# Redesigning a helical minibinder for a Chloroflexota nucleotidyltransferase domain

The starting design is a 65-residue minibinder that lays two helices against a nucleotidyltransferase domain-containing protein from Chloroflexota.

Target: MATEKELVALKTRLSPQERRALQEFVAYLHKATLGAVERVALFGSKARGDSERDSDIDVLVILKEEDRQVRREILRRAARLSLEYDVLLSPRVIGRKRWEELQGFSLYQNVQREAVDLSAETIGI

Starting design: SRRRRERELEQIEENFRRAARQALRRYRRRAENGDDDEDAEAFIEEFEQGYERFFRQFIRVLRRR

Co-folded model of the target and the binder:
């Protein structure tokens, strides 16, 4: 769960359009996927605070189990929101078991170091 | 080696990011000129297909020893 300080810092790193897109995506992930999503976290340059203008919004989505149909629905929603708000939501949708196979690679290590976990309550960020 | 696989994974991710960003800019420009509904679906399909291509490549590299 993100701390209050982390959430305040996140608000200063995102444009209003980026915040809105992320809020809607996170709400979708927690409500519309029928419990398939185990973890949602922001990572990458937006999470670190070193992003340039027009940098992607990198979102990790860990599914309880690998599921191609759920991944497809998540990807389509991310694409629709990206177009609607003119931002780029860049999800990484992966099952829990396969996520653990990434131990030792930089993606896993970066998430451990920098990720900001997002819950449905982060809609107000 | 893991180091070689790491570099390959990074390149695969960057290729996807670049393609997705380019597609977004292309379809945003087209939407400003009309045909919004068809352009939106085309972007969504391109984004999804691009990601699935990326995912297959990513998994293939992870499974390689």
């Amino acid at each position: 769960m993100a701390t209050e300080k982390e959430l305040v810092a996140l608000k200063t790193r995102l444009s209003p359009q980026e915040r809105r897109a992320l809020q809607e995506f996170v709400a979708y992930l927690h409500k519309a996927t029928l419990g398939a999503v185990e973890r949602v976290a922001l990572f990458g340059s937006k999470a670190r605070g070193d992003s340039e203008r027009d940098s992607d919004i990198d979102v990790l989505v860990i599914l309880k189990e690998e599921d191609r149909q759920v991944r497809r629905e998540i990807l389509r929603r991310a694409a629709r929101l990206s177009l609607e708000y003119d931002v780029l939501l860049s999800p990484r949708v992966i099952g829990r078991k396969r996520w653990e196979e990434l131990q030792g690679f930089s993606l896993y290590q970066n998430v451990q170091r920098e990720a900001v976990d997002l819950s449905a309550e982060t809609i107000g960020i | 080696s893991r180091r070689r696989r790491e570099r390959e994974l990074e390149q695969i991710e960057e290729n996807f990011r670049r393609a997705a960003r380019q597609a977004l800019r292309r379809y945003r420009r087209r939407a400003e000129n009309g045909d919004d509904d068809e352009d939106a679906e085309a972007f969504i399909e391109e984004f999804e297909q691009g990601y699935e291509r990326f995912f297959r490549q990513f998994i293939r590299v992870l499974r390689r020893r």

Helix 1 runs from the target's Phe105 loop, past its Arg92, Asp56 and Asp58, to its Asp86. Helix 2 follows the arginine-rich target helix spanning Arg71 to Leu83, then reaches target Leu102.

All structures and binding effects here are computed, and only experiments could confirm them. Each step is compared with the current lead, initially the starting design. Substitutions and residues not labelled as the target's belong to the binder.

## The nonpolar patches and their neighbors

Step 1, Leu9Phe, Arg25Met, Ala40Ser and Phe43Leu, is predicted to weaken binding greatly. Phe9 reaches target Leu102 as well as Phe105, but Leu43 loses target Ala79 and only grazes Leu83. Met25 and Ser40 make no lasting contact. Removing the ring at 43 may leave this patch poorly covered.

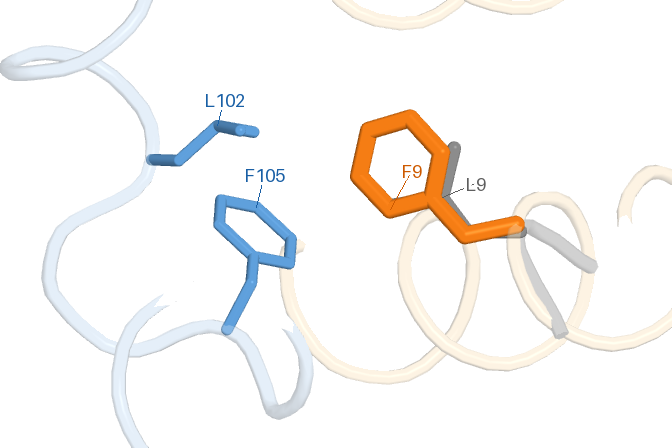
Leu9Phe beside target Leu102 and Phe105, with the old side chain gray, the new one orange and target residues blue. In every panel, a dashed line is a polar contact in that particular model; a bond that most other predictions lack is treated as absent in the text.

Step 2 combines Arg17Ala, Ala20Tyr, Arg28Val and Ile59Leu, for a large predicted loss. Tyr20 hydrogen-bonds to the backbone of target Leu89, but the binder moves and Leu59 leaves target Arg98. Ala17 and Val28 cannot keep the salt bridges to target Asp56, Asp58 and Asp86, which plausibly hold helix 1 in place.

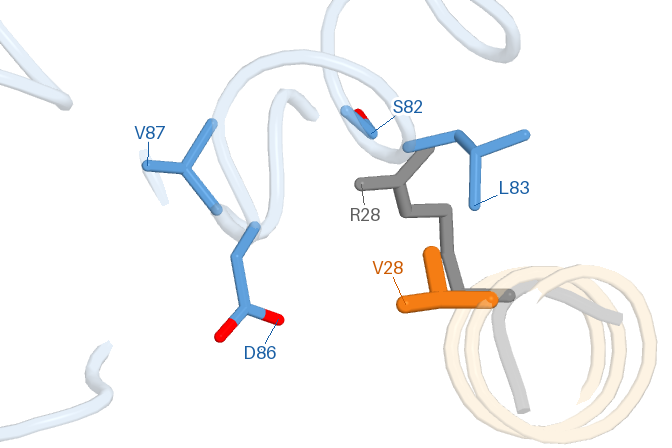
Arg28Val near target Ser82, Leu83 and Asp86, with the old binder laid onto the new pose.

With Leu9Val, Tyr51Arg, Phe54Ala and Ile59Leu in step 3, predicted affinity hardly changes. Val9 and Ala54 lose their contacts, while Leu59 retains target Arg98. Arg51 trades a hydrogen bond to the target's Val93 backbone for one to its Ser90, and sits near its like-charged Arg92. The contacts do not explain this tolerance.

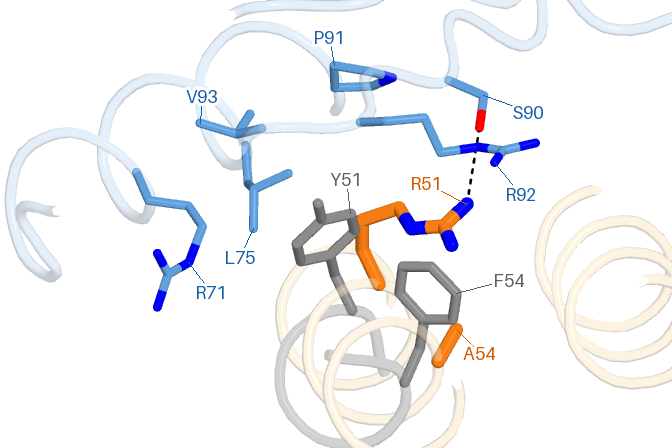
Tyr51Arg and Phe54Ala among target Arg71, Leu75, Ser90, Arg92 and Val93.

## The charged residues and the Phe105 loop

Step 4 introduces Arg5Gln, Glu13Lys, Ala20Gly and Glu45Thr, and predicted affinity decreases. Gln5 still rests against target Phe105 and Thr45 remains peripheral, but Lys13 forfeits the salt bridge to target Arg92. That reversal is a likely cost, as is Gly20, which recedes from target Leu88 and tends to destabilize helices.

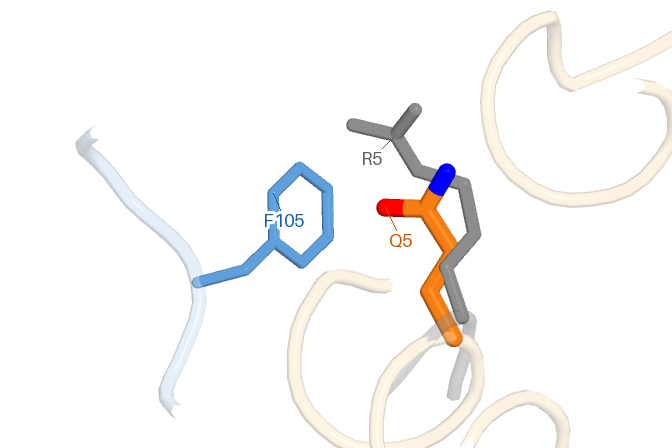
Arg5Gln beside target Phe105.

Arg28Ile, Glu41Phe, Phe43Asp and Leu62Phe, in step 5, bring a large predicted loss. No reliable binding arrangement emerges, so new contacts cannot be read. The set removes partners for target Asp86 and Arg76 and puts a charge where Phe43 covers nonpolar surface; any of these could contribute.

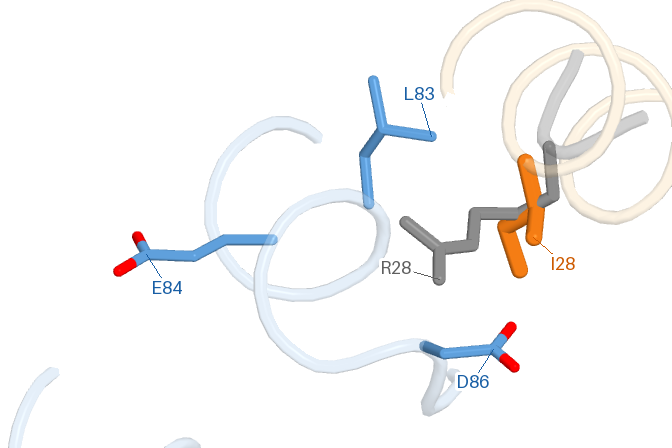
Arg28Ile near target Leu83, Glu84 and Asp86, with the variant laid onto the earlier design's pose.

Step 6 makes Arg17Lys, Arg28Tyr, Glu48Ala and Glu52Lys, and is predicted to weaken binding sharply. The binder's placement is again uncertain. In the current lead, Glu48 pairs with target Arg72 and Arg76, and Glu52 with target Arg71. Removing one acid and reversing the other probably suits this positive surface poorly.

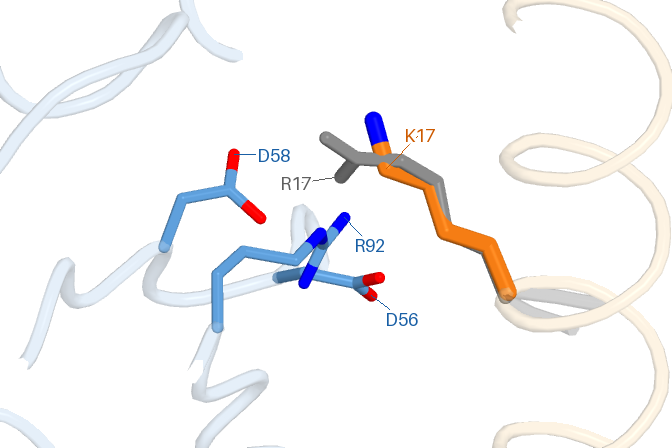
Arg17Lys near target Asp56, Asp58 and Arg92, with the variant laid onto the earlier design's pose.

Arg2Met and Ala20Ser leave predicted binding about level in step 7. Met2 lets go of target Gly104 but keeps Phe105, and Ser20 retains target Leu88. Position 2 apparently needs no charge to lie against an aromatic ring.

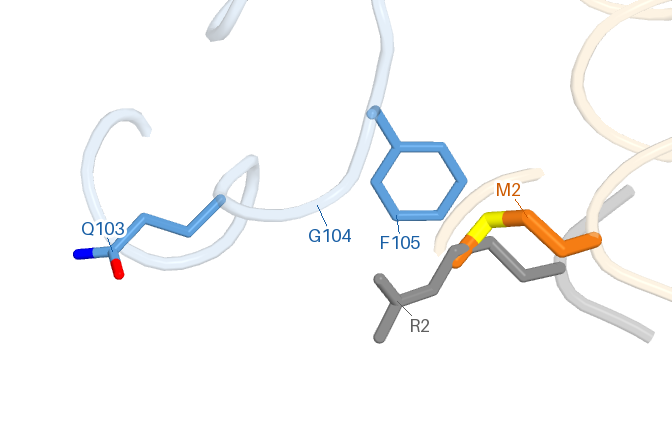
Arg2Met beside target Gln103, Gly104 and Phe105.

Step 8, Glu6Phe with Ala20Arg, is also neutral in the prediction. Phe6 touches target Phe105 and Ser106 but gives up the hydrogen bonds to the serine, while Arg20 stays against target Leu88. New contacts elsewhere, including Phe16 with target Arg92, may compensate.

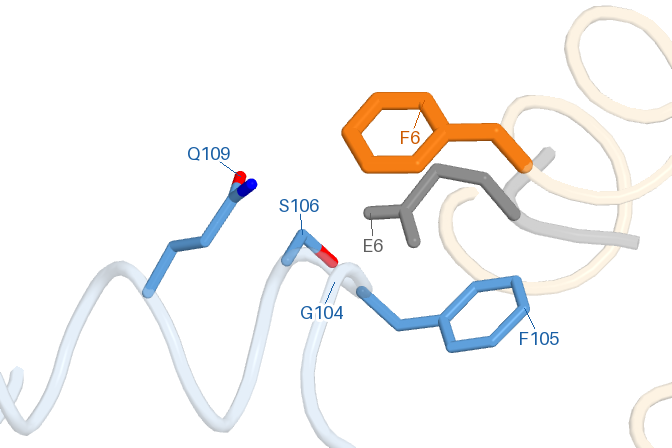
Glu6Phe beside target Gly104, Phe105, Ser106 and Gln109.

## The central strands and the arginine-rich helix

Step 9 pairs Phe16Tyr with Phe55Arg and is predicted to strengthen binding. Phe16 only brushes target Ser90, whereas Tyr16 lies against target Arg92. Arg55 keeps the contact with target Arg71 and adds a salt bridge to target Glu66, despite the nearby positive charges of the target's Arg71 and Arg98. Either substitution could be responsible, and both enter the current lead.

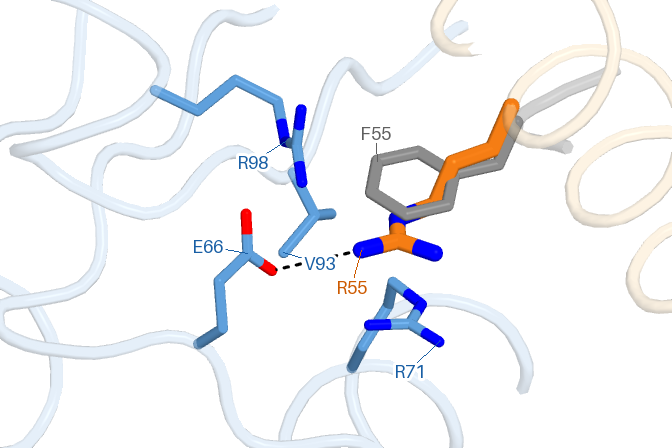
Phe55Arg among target Glu66, Arg71, Val93 and Arg98.

In step 10, Tyr27Phe, Ile44Glu, Glu48Asn and Glu52Arg cause a steep decrease in predicted affinity. The binder repositions, all four residues lose touch with the target, and Glu41 loses its bridge to target Arg76. Likely causes are the missing acids at 48 and 52 and a charge replacing Ile44's nonpolar contact with target Ala79.

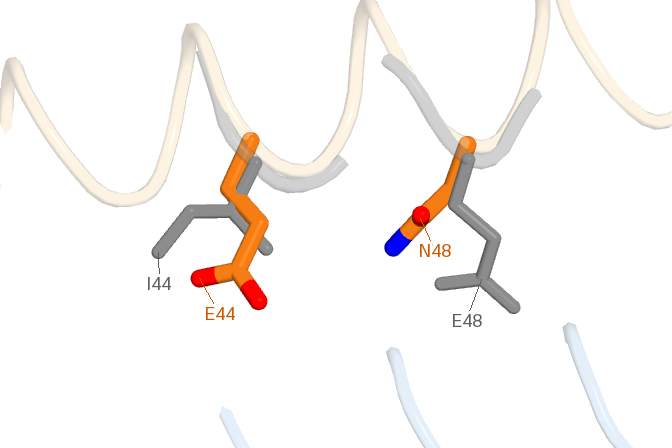
Ile44Glu and Glu48Asn, with the old binder laid onto the new pose and no target residue close enough to draw.

Step 11, Leu9Ala, Arg17Glu, Ile44Val and Glu48Leu, gives a predicted loss. Glu17 gains a salt bridge to target Arg92 but faces the like charges of target Asp56 and Asp58. Leu48 touches target Arg72 and Arg76 without pairing with them, Ala9 loses target Phe105, and Val44 preserves its contacts. Poorer charge matching is a reasonable explanation.

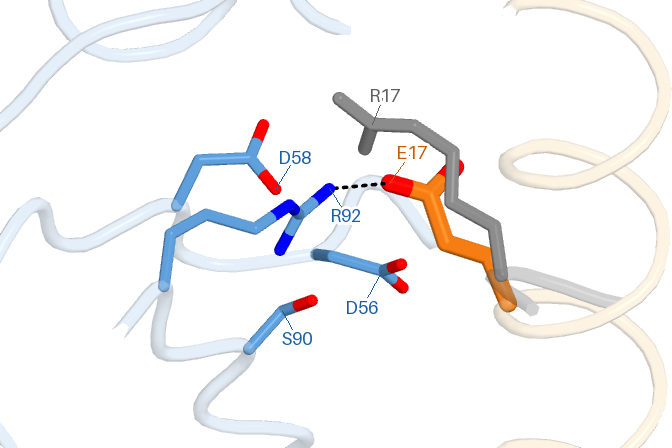
Arg17Glu among target Asp56, Asp58, Ser90 and Arg92.

## The Ser106 loop and the surface around Ala79

Arg2Met and Glu6Asp make no appreciable predicted difference in step 12. Met2 keeps target Gly104 and Phe105, and the shorter Asp6 still hydrogen-bonds to both the side chain and backbone of target Ser106. Either acid seems able to reach.

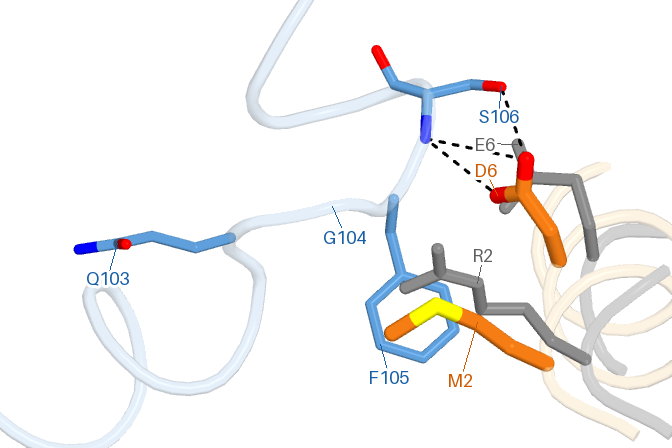
Glu6Asp and Arg2Met beside target Gln103, Gly104, Phe105 and Ser106.

Predicted affinity decreases with step 13, Glu6Leu and Glu48Asp. Leu6 drops the hydrogen bonds to target Ser106, and Asp48 bridges to target Arg72 but no longer Arg76. Since step 8 tolerates losing those hydrogen bonds, the shorter reach at 48 is the stronger suspect, though it is not isolated.

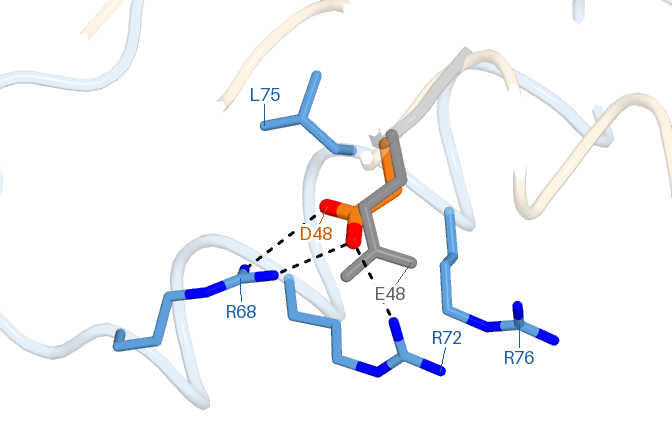
Glu48Asp near target Arg68, Arg72, Leu75 and Arg76.

Step 14 joins Arg2Met and Glu6Asp with Ile44Val and Phe47Gln, leaving predicted affinity essentially unchanged. Met2, Asp6 and Val44 preserve their predecessors' contacts. Gln47 keeps target Ala79 while releasing Ala78 and Pro91, suggesting that the ring here is dispensable.

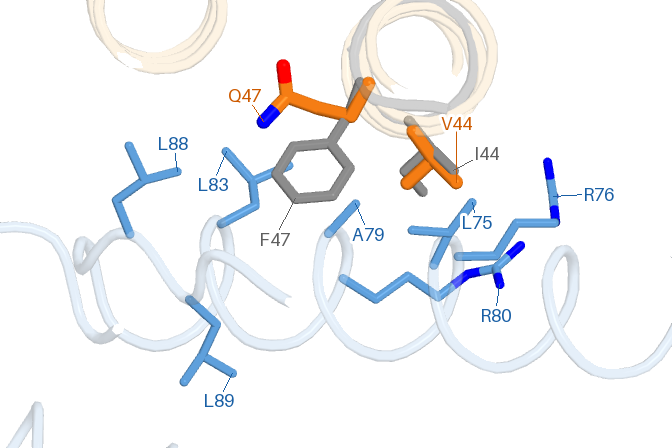
Ile44Val and Phe47Gln near target Leu75, Arg76, Ala79, Arg80 and Leu83.

For step 15, Glu10Gln, Asn15Asp, Arg28Lys and Phe47Gln, the prediction is neither gain nor loss. Positions 10 and 15 hardly engage the target, and Gln47 again touches target Ala79. Lys28 stays against target Asp86 without a salt bridge, so that particular bond appears optional.

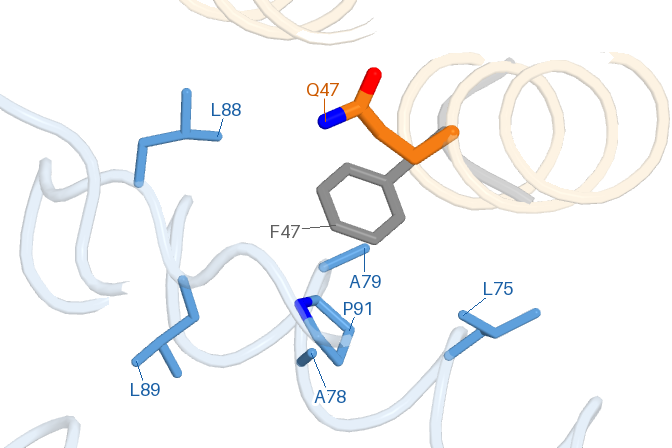
Phe47Gln among target Leu75, Ala78, Ala79 and Pro91.

Step 16 brings Glu6Asp, Ala40Lys, Phe47Gln and Phe58Val, for a predicted gain. Asp6 keeps its hydrogen bonds to target Ser106, and Gln47 rests on target Ala79. The long Lys40 lies against target Leu83, which alanine only grazes. Val58 largely withdraws from target Leu102, while Leu9 gains target Tyr108. Asp6 and Gln47 both occur in neutral steps, which points toward positions 40 or 58 without proving either. All four are carried forward.

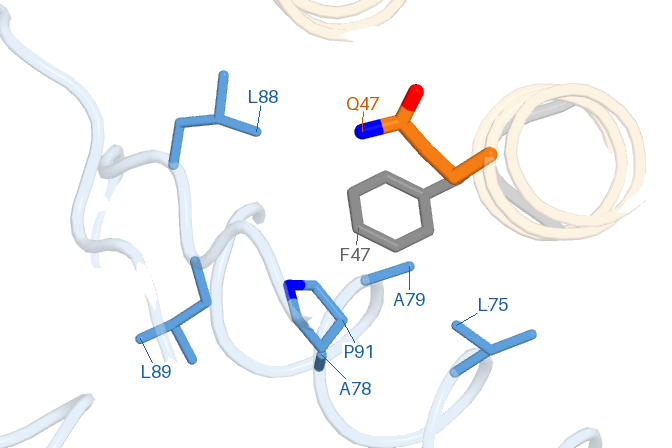
Phe47Gln among target Ala78, Ala79, Leu88, Leu89 and Pro91.

## The complete interface

The best design is that of step 16, carrying Glu6Asp, Phe16Tyr, Ala40Lys, Phe47Gln, Phe55Arg and Phe58Val. Its interface is confidently modelled, and it is predicted to bind far more strongly than the starting design.

Final design: SRRRRDRELEQIEENYRRAARQALRRYRRRAENGDDDEDKEAFIEEQEQGYERFRRQVIRVLRRR

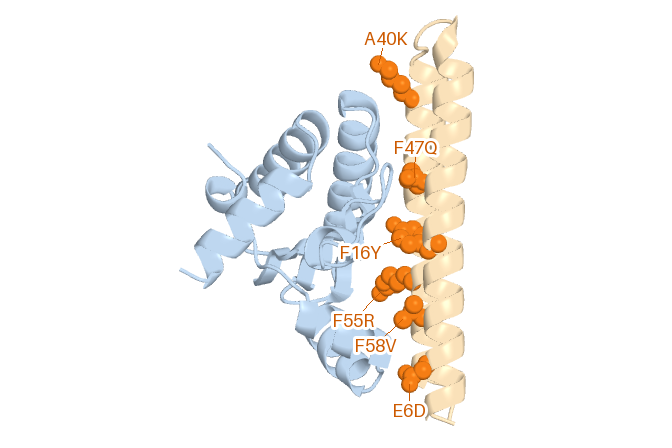
The final complex, with the target pale blue, the binder pale orange and side chains that differ from the start as orange spheres.

Because the substitutions come in groups, lessons about single positions remain inferences. Above all, the predictions favor matching the target's local charge. On helix 1, that means Glu13 for target Arg92, Arg17 for target Asp56 and Asp58, and arginine or lysine at 28 beside target Asp86. On helix 2, it means glutamates at 41, 48 and 52 facing the target's arginines, with Glu48 long enough to reach both its Arg72 and Arg76.

They also favor Phe43 and isoleucine or valine at 44 over the target's Ala79 patch. Tyr16 against target Arg92, Arg55 reaching target Glu66, Lys40 along target Leu83 and a smaller residue at 58 all accompany predicted gains. Positions 2, 6 and 47 allow some variety.

The changes to avoid are those that accompany predicted losses: reversing the charge at 13, 17 or 52, shortening or neutralizing Glu48, replacing Arg17 or Phe43, leaving 28 uncharged, and placing an acid at 44.